The binder, an antibody Fv, covered a largely helical surface near the C-terminus of a GIY-YIG domain protein from Clostridium. This surface combined exposed methionines, several glutamates and a pair of adjacent lysines. All structures and outcomes described here were computed predictions, and real binding may differ.

Target sequence: MKIKVIGIYGIEDVETGNIYVGQSTDIGKRWSNHDSFLKAGKHKYKKLQEAYNLDCKRIKYTILEECSREKLQEREEFWMEYVKKIDGWTLINKQPYGGVNKKVTDTSNMKKAQQGANNGNCKYDIEIIIEIKEMINMGLSNTEISKKTGINRNYISQIRTGQKWSCMNILPI

Starting design: VH: EVKLLESGGGLVKPGGSLKLSCTASGISLSSGVYSWVRQIPEKRLEWVASIWRRGDTDYPDSVAGRFTISRDNVRNILYLQMSSLRSEDTALYYCARGIKLEYWGQGTLVTVSS VL: DIVMTQAAFSNPVTLGTSASISCRSTKSLVNSNGKIQLYWYLQKPGQSPQLLIYQLKNRASGVPNRFSSSGSGTDFTLRISRVEAEDVGVYYCAQIFRTSITFGGGTKLEIK

Modelled complex:
Amino acid sequence: MKIKVIGIYGIEDVETGNIYVGQSTDIGKRWSNHDSFLKAGKHKYKKLQEAYNLDCKRIKYTILEECSREKLQEREEFWMEYVKKIDGWTLINKQPYGGVNKKVTDTSNMKKAQQGANNGNCKYDIEIIIEIKEMINMGLSNTEISKKTGINRNYISQIRTGQKWSCMNILPI
Amino acid sequence: EVKLLESGGGLVKPGGSLKLSCTASGISLSSGVYSWVRQIPEKRLEWVASIWRRGDTDYPDSVAGRFTISRDNVRNILYLQMSSLRSEDTALYYCARGIKLEYWGQGTLVTVSS
Amino acid sequence: DIVMTQAAFSNPVTLGTSASISCRSTKSLVNSNGKIQLYWYLQKPGQSPQLLIYQLKNRASGVPNRFSSSGSGTDFTLRISRVEAEDVGVYYCAQIFRTSITFGGGTKLEIK
């Protein structure tokens, strides 16, 4: 049996914050297709194609959430709305041909949002949340994680149980 | 772009001391987990120290009590203070970032020789 | 203490064919949440180690899908399909248990 990753993913131009949100029952295959079109200069989303042509390292693929097949439409819609709320990200899903020409003269707000992220209702950087999720995956207890990070045990418990940051089960950890 | 650059290696006699530095750019040392890993020439890698976000430290028995990892968050420099050095401490010393060691420096060579 | 064992050399392979590199541990690497704490690193000639695979099956960012890893709790295999010249180097398995890290002795990939 071939193992497939089912879920929601993002394709981001890290210099502009333009991001495409997609869903697939086989993310690995879907990403290969995207990469093939980018390499051929034939990608459907002009803003991603232009970024790739300038520097292919600008294009970043991220798994936003693994979920069941039955939840794909619901979770894709959630992530599309969530991305719109993040300073520095611009959802491009309905602009396959580049949309209306907009001048982008300053990407510093996007970097600020990513570096000091106030992801919705939380003051912690996304990097520390990722670190906590990595420690959870390694089998560390809430007490051990709290000792290593300085983060409150109850908050770590909320991350572990999915009460907080479940929408950010996005990175292969 | 994250870059790690080690320095401070050199030749030292057994029983001596040496302090290694690792300068970080593109990331703050106050975030994340940082480690020292050494490589004996043409042989295996050996983890020797880690420092966690809150400043908690971990060491293997082979260097416990002789090596101290520390960092200066203002200058963004990671340190390894080595004392009571032995010939078996001769190695290329890397600094690395992340729980799963995602980023590595280029290494600095320490030679302990009588 | 956990010991990670690798042969020093792989069986030589022809470019474009597959290669396999074995790793064994003296203890199970399955942690309390069922995840297998096995890691693979590649050190190309003259370079620092780079992460290839984490927690048995997950490829690190930028690692081609021709690299894959499988195994049980103590017996592990890194497979490289369609070996390329750039794959030459020493492959290290490692375990990361809580705060402790142990590496295998490394396996040098040989090309005919």

Residues were numbered sequentially along each chain, not by an antibody numbering scheme. Each design was made from the best design so far and compared with it.

## Design 1

Heavy-chain R54->A, in CDR-H2, outperformed the starting design in silico and was carried forward. Like the arginine, the alanine formed a main-chain hydrogen bond with target K148 and rested against target T149, suggesting that a long, charged side chain was unnecessary here. Heavy-chain I99 also gained packing against target E134.

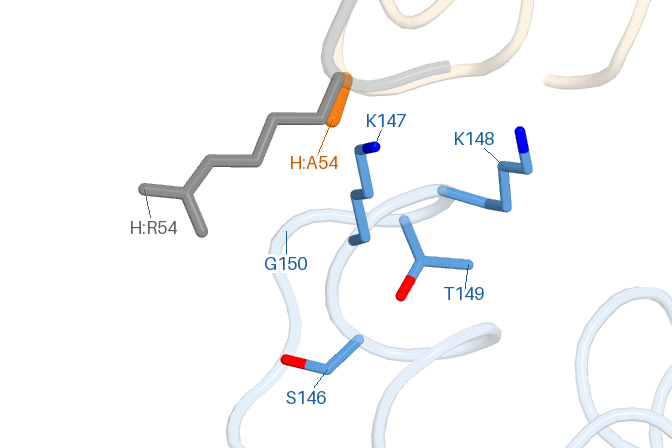
Heavy-chain R54->A beside target S146 to G150, with the old side chain in gray, the new one in orange and target residues in blue. Dashes in these pictures mark polar contacts in a single prediction; the text counts only contacts that most of the models share.

## Design 2

Heavy-chain W52->Y (CDR-H2) with light-chain N31->R (CDR-L1) was expected to hurt greatly and was dropped. The tryptophan had lain against target M135 and K148, and the asparagine had hydrogen-bonded to the backbone of target N137. The variant could not be placed reliably, so its contacts were unknown. Either the smaller ring or the bulkier arginine may have been responsible.

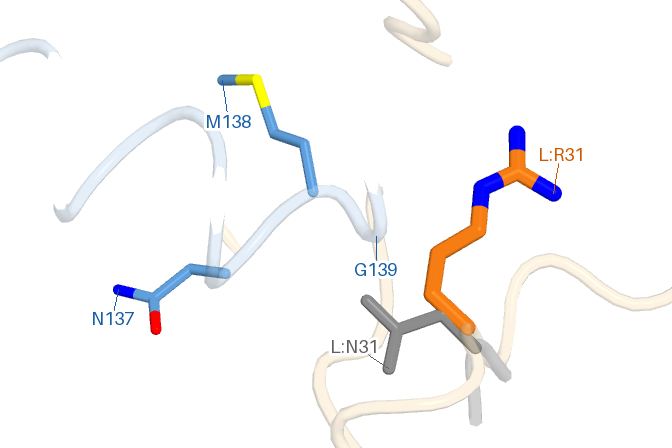
Light-chain N31->R, overlaid on the earlier pose, near target N137, M138 and G139.

## Design 3

Heavy-chain K100->R (CDR-H3) and light-chain Q37->M (CDR-L1) were together expected to help, and both were retained. The arginine preserved the salt bridge to target E134 and added packing against it. The methionine exchanged a hydrogen bond to the backbone of target N137 for packing against target N137 and M138. Light-chain R98 also gained a main-chain hydrogen bond with target M138. Closer packing plausibly contributed, but neither substitution could be credited alone.

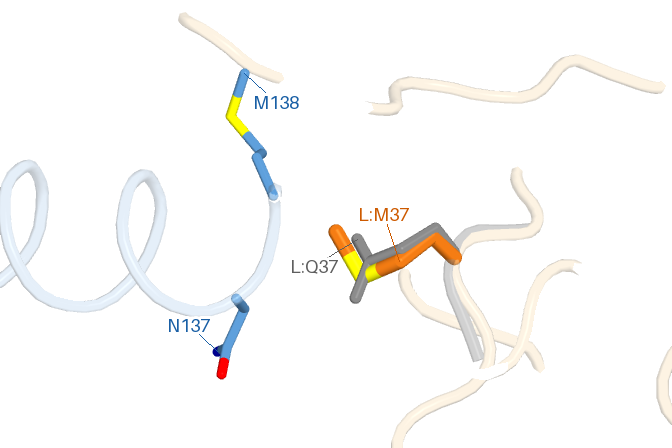
Light-chain Q37->M beside target N137 and M138.

## Design 4

Combining heavy-chain S31->V (CDR-H1) with heavy-chain W52->Q underperformed severely in silico, and neither was kept. The serine had only grazed target M1 and E127, whereas the tryptophan had covered target M135 and K148. No dependable binding arrangement emerged. This second setback on replacing the tryptophan suggested that its broad ring mattered, although each replacement came with another substitution.

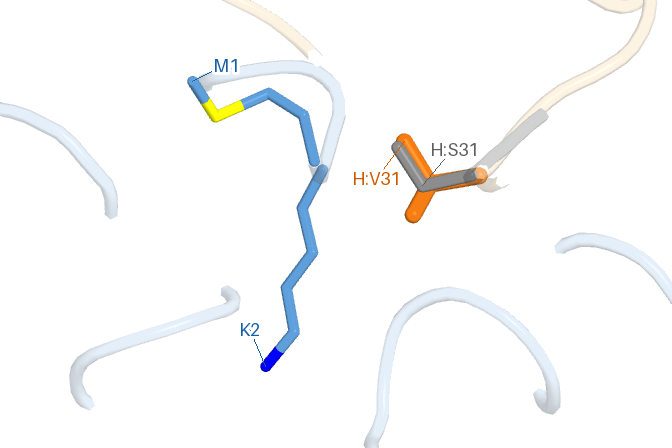
Heavy-chain S31->V, overlaid on the earlier pose, near target M1 and K2.

## Design 5

Heavy-chain I99->V (CDR-H3) plus light-chain R98->F (CDR-L3) was expected to hurt substantially and was discarded. Isoleucine had contacted target E131, M135 and M138, while the shorter valine reached E134 and M138. Phenylalanine made no lasting contact, forfeiting the arginine's hydrogen bonds to the backbone of target M138 and G139. The binder shifted, and heavy-chain R53 lost its salt bridge to target E131. Either substitution could have loosened the fit around the methionines.

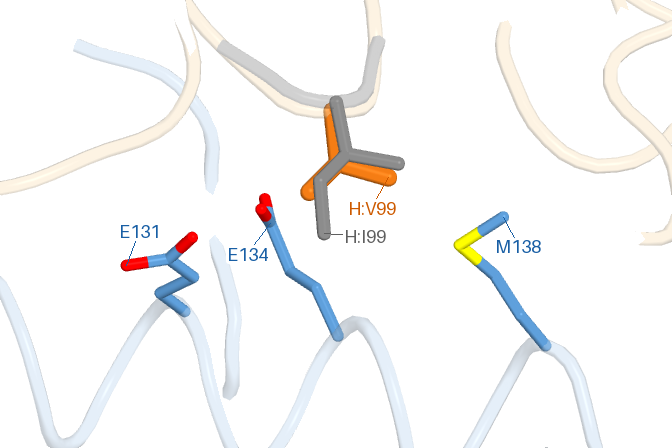
Heavy-chain I99->V with target E131, E134 and M138.

## Design 6

With heavy-chain A54->V and R100->Y, the design underperformed by a wide margin in silico and was set aside. Valine reproduced the alanine's contacts. Tyrosine lay against target E134 and P172, but offered E134 a hydrogen bond in place of a salt bridge. Heavy-chain I99 also lost contact with target M135. These losses may have outweighed the packing gained elsewhere, though a cost from the branched valine was not excluded.

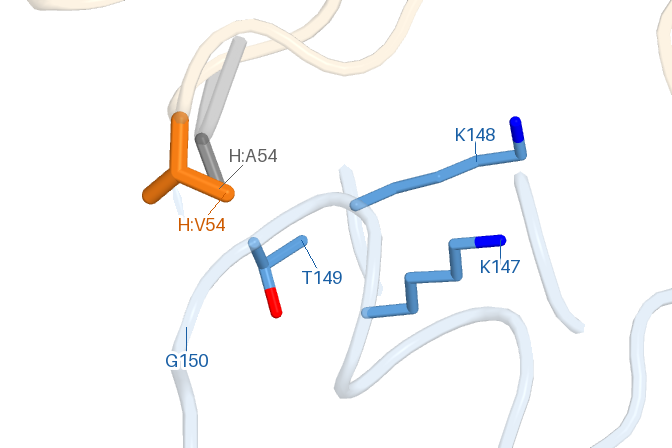
Heavy-chain A54->V beside target K147 to G150.

## Design 7

Heavy-chain S31->I and R100->H were jointly expected to hurt and were not adopted. Isoleucine turned a glancing contact with target E127 into packing, while histidine made only a hydrogen bond to target E134. The binder moved, losing the salt bridge from heavy-chain R53 to target E131 and the contact of heavy-chain I99 with target M135. Because histidine, like tyrosine, is mostly uncharged, the result was consistent with a preference for positive charge opposite target E134.

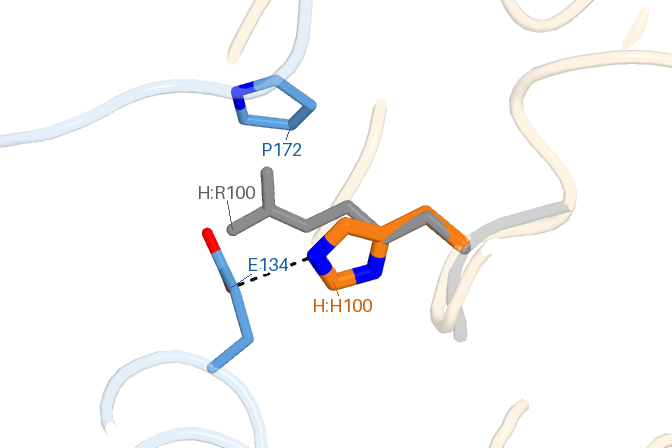
Heavy-chain R100->H with target E134 and P172.

## Design 8

Heavy-chain D56->L (CDR-H2) with light-chain N33->L (CDR-L1) underperformed in silico and was dropped. The aspartate had formed salt bridges with target K147 and K148, whereas its replacement merely rested against K147. The light-chain leucine traded a hydrogen bond to target N137 for nonpolar contact with N137 and G139. Heavy-chain R53 again lost its salt bridge to target E131, so the decline could not be traced to a single interaction.

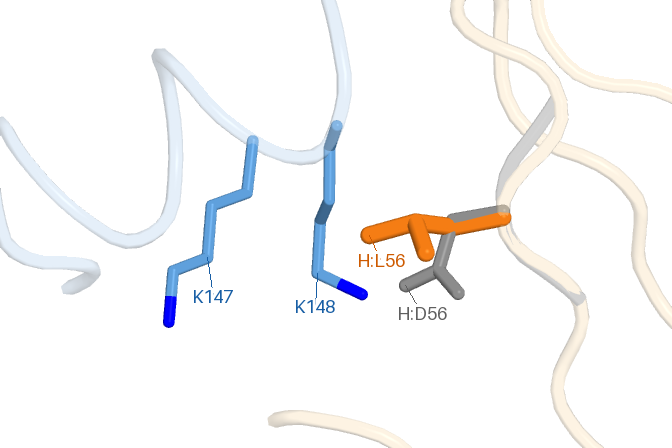
Heavy-chain D56->L beside target K147 and K148.

## Design 9

The pairing of heavy-chain V33->R (CDR-H1) and light-chain S61->K (CDR-L2) was expected to hurt and was not kept. Arginine, like valine, only brushed target E131, forming no salt bridge. Where serine had made no consistent contact, lysine lay against target I173 and hydrogen-bonded to its backbone. These contacts did not explain the decline.

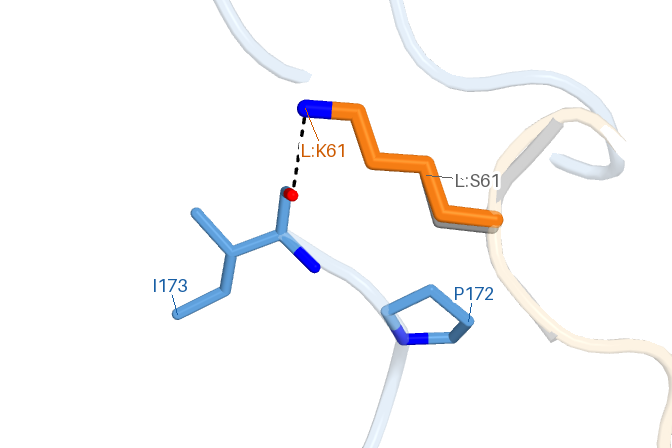
Light-chain S61->K near target P172 and I173.

## Design 10

Heavy-chain S31->L and D58->V (CDR-H2) together underperformed heavily in silico and were discarded. Leucine reached target I3, which serine had not, but valine gave up the aspartate's salt bridge to target K148 and scarcely met that residue. The binder also shifted. Loss of the charge pair was a plausible cause, although it was not tested separately.

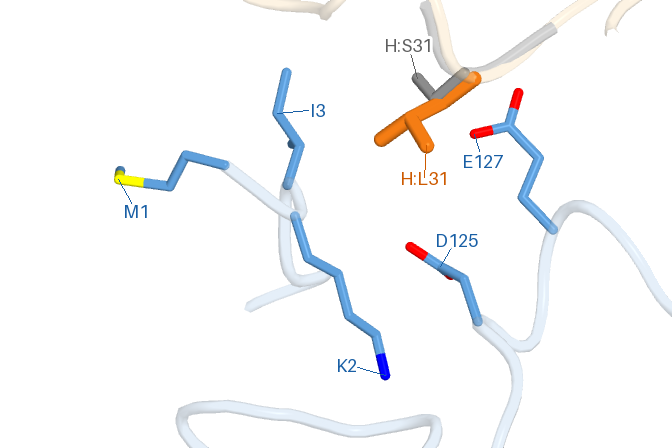
Heavy-chain S31->L with target M1, K2, I3, D125 and E127.

## Design 11

Heavy-chain S28->T (CDR-H1) with light-chain R98->K was expected to make little difference, and the best design so far stood. Threonine lost the serine's marginal contact with target M1. Lysine preserved the hydrogen bonds to the backbone of target M138 and G139, adding packing against G139 and L140 and a salt bridge to E144. Either long, basic side chain therefore appeared acceptable here.

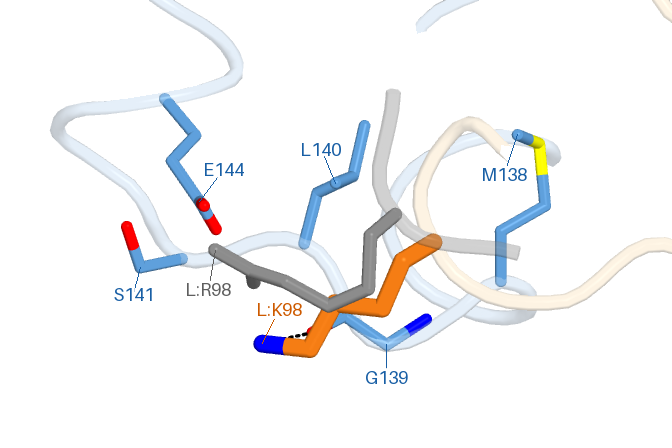
Light-chain R98->K beside target M138 to S141 and E144.

## Design 12

Light-chain K35->V and Y39->L, both in CDR-L1, outperformed the best design so far in silico and were carried forward. Lysine had leaned on target N137, which valine only skimmed, and neither tyrosine nor leucine engaged the target consistently. The binder shifted, and light-chain N33 lost its hydrogen bond to target N137. Direct contacts did not account for the gain, which may have reflected a change in how the loop was seated.

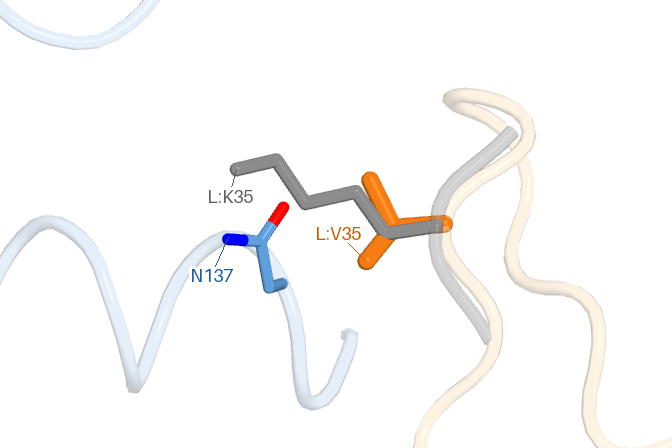
Light-chain K35->V near target N137.

## Design 13

Heavy-chain G32->R (CDR-H1) and A54->G were expected to hurt in combination and were not retained. Arginine lay against target E127, whereas the glycine it replaced had grazed target E131. Heavy-chain G54 kept the main-chain hydrogen bond to target K148 but lost the alanine's packing against K148 and T149. Heavy-chain R53 lost its own main-chain bond to target K148, and heavy-chain R97 its salt bridge to target E127. Added loop flexibility or crowding by the new arginine could have contributed.

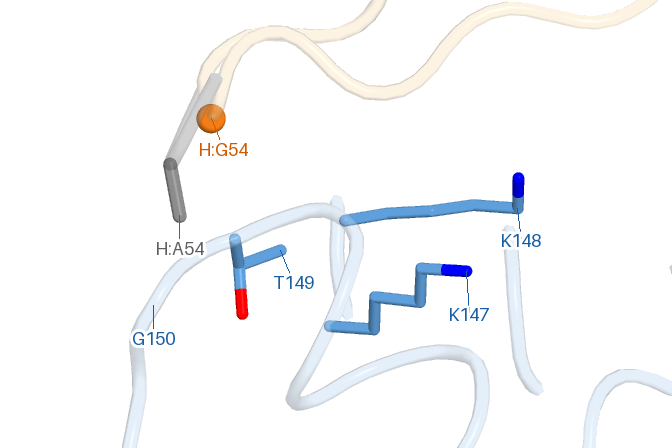
Heavy-chain A54->G beside target K147 to G150.

## Design 14

Heavy-chain S30->T (CDR-H1) with heavy-chain D56->I performed about as well as the best design so far in silico and did not replace it. Threonine, like serine, made only slight contact with target M1. Isoleucine kept packing against target K148 but surrendered the salt bridges to K147 and K148. Those bridges thus seemed dispensable, and their loss alone was unlikely to explain design 8.

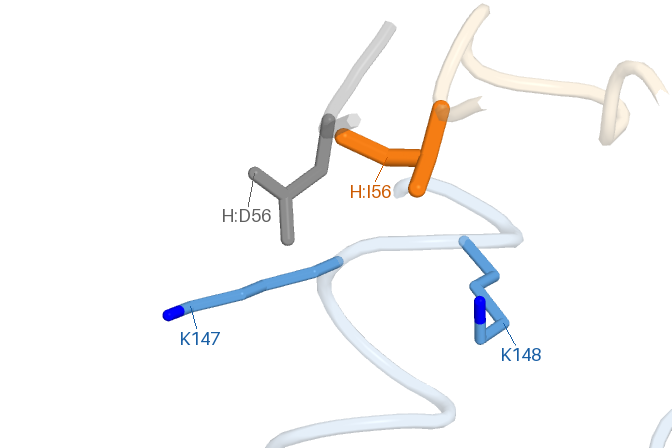
Heavy-chain D56->I with target K147 and K148.

## Resulting design and target preferences

Design 12 was the overall best and far outperformed the starting design in silico, although its interface was predicted with only moderate confidence. It carried heavy-chain R54->A and K100->R, and light-chain K35->V, Q37->M and Y39->L.

Final design: VH: EVKLLESGGGLVKPGGSLKLSCTASGISLSSGVYSWVRQIPEKRLEWVASIWRAGDTDYPDSVAGRFTISRDNVRNILYLQMSSLRSEDTALYYCARGIRLEYWGQGTLVTVSS VL: DIVMTQAAFSNPVTLGTSASISCRSTKSLVNSNGVIMLLWYLQKPGQSPQLLIYQLKNRASGVPNRFSSSGSGTDFTLRISRVEAEDVGVYYCAQIFRTSITFGGGTKLEIK

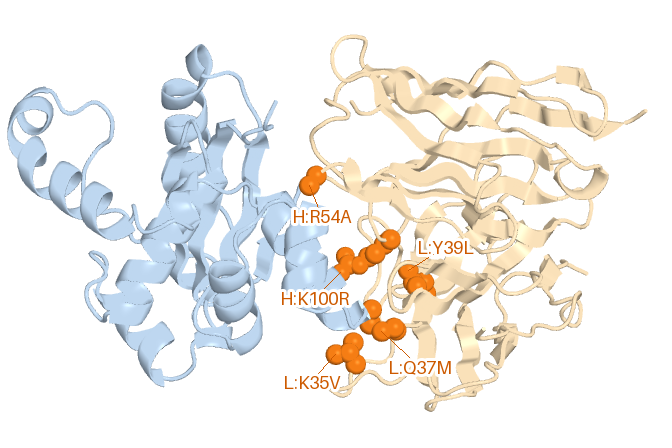
The whole final complex, with the target in pale blue, the binder in pale orange and side chains that differ from the start as orange spheres.

The predictions favored nonpolar cover for the target's methionines: a broad aromatic ring at heavy-chain W52 over M135, a branched chain at heavy-chain I99 spanning M135 and M138, and light-chain M37 and I96 against M138.

Around this core, they favored complementary charges. Heavy-chain R53, R97 and R100 met the acidic strip of target E127, E131 and E134, and heavy-chain D58 paired with target K148. Arginine or lysine at light-chain position 98 reached target E144, while heavy-chain position 56 tolerated isoleucine in place of aspartate. A small alanine suited heavy-chain position 54, beside target K148 and T149, and valine and leucine were favored as a pair at light-chain positions 35 and 39.

Although the evidence came from paired substitutions, the predictions argued against replacing heavy-chain W52, shortening heavy-chain I99, neutralizing heavy-chain D58 or R100, exchanging heavy-chain A54 for glycine or valine, and placing phenylalanine at light-chain position 98.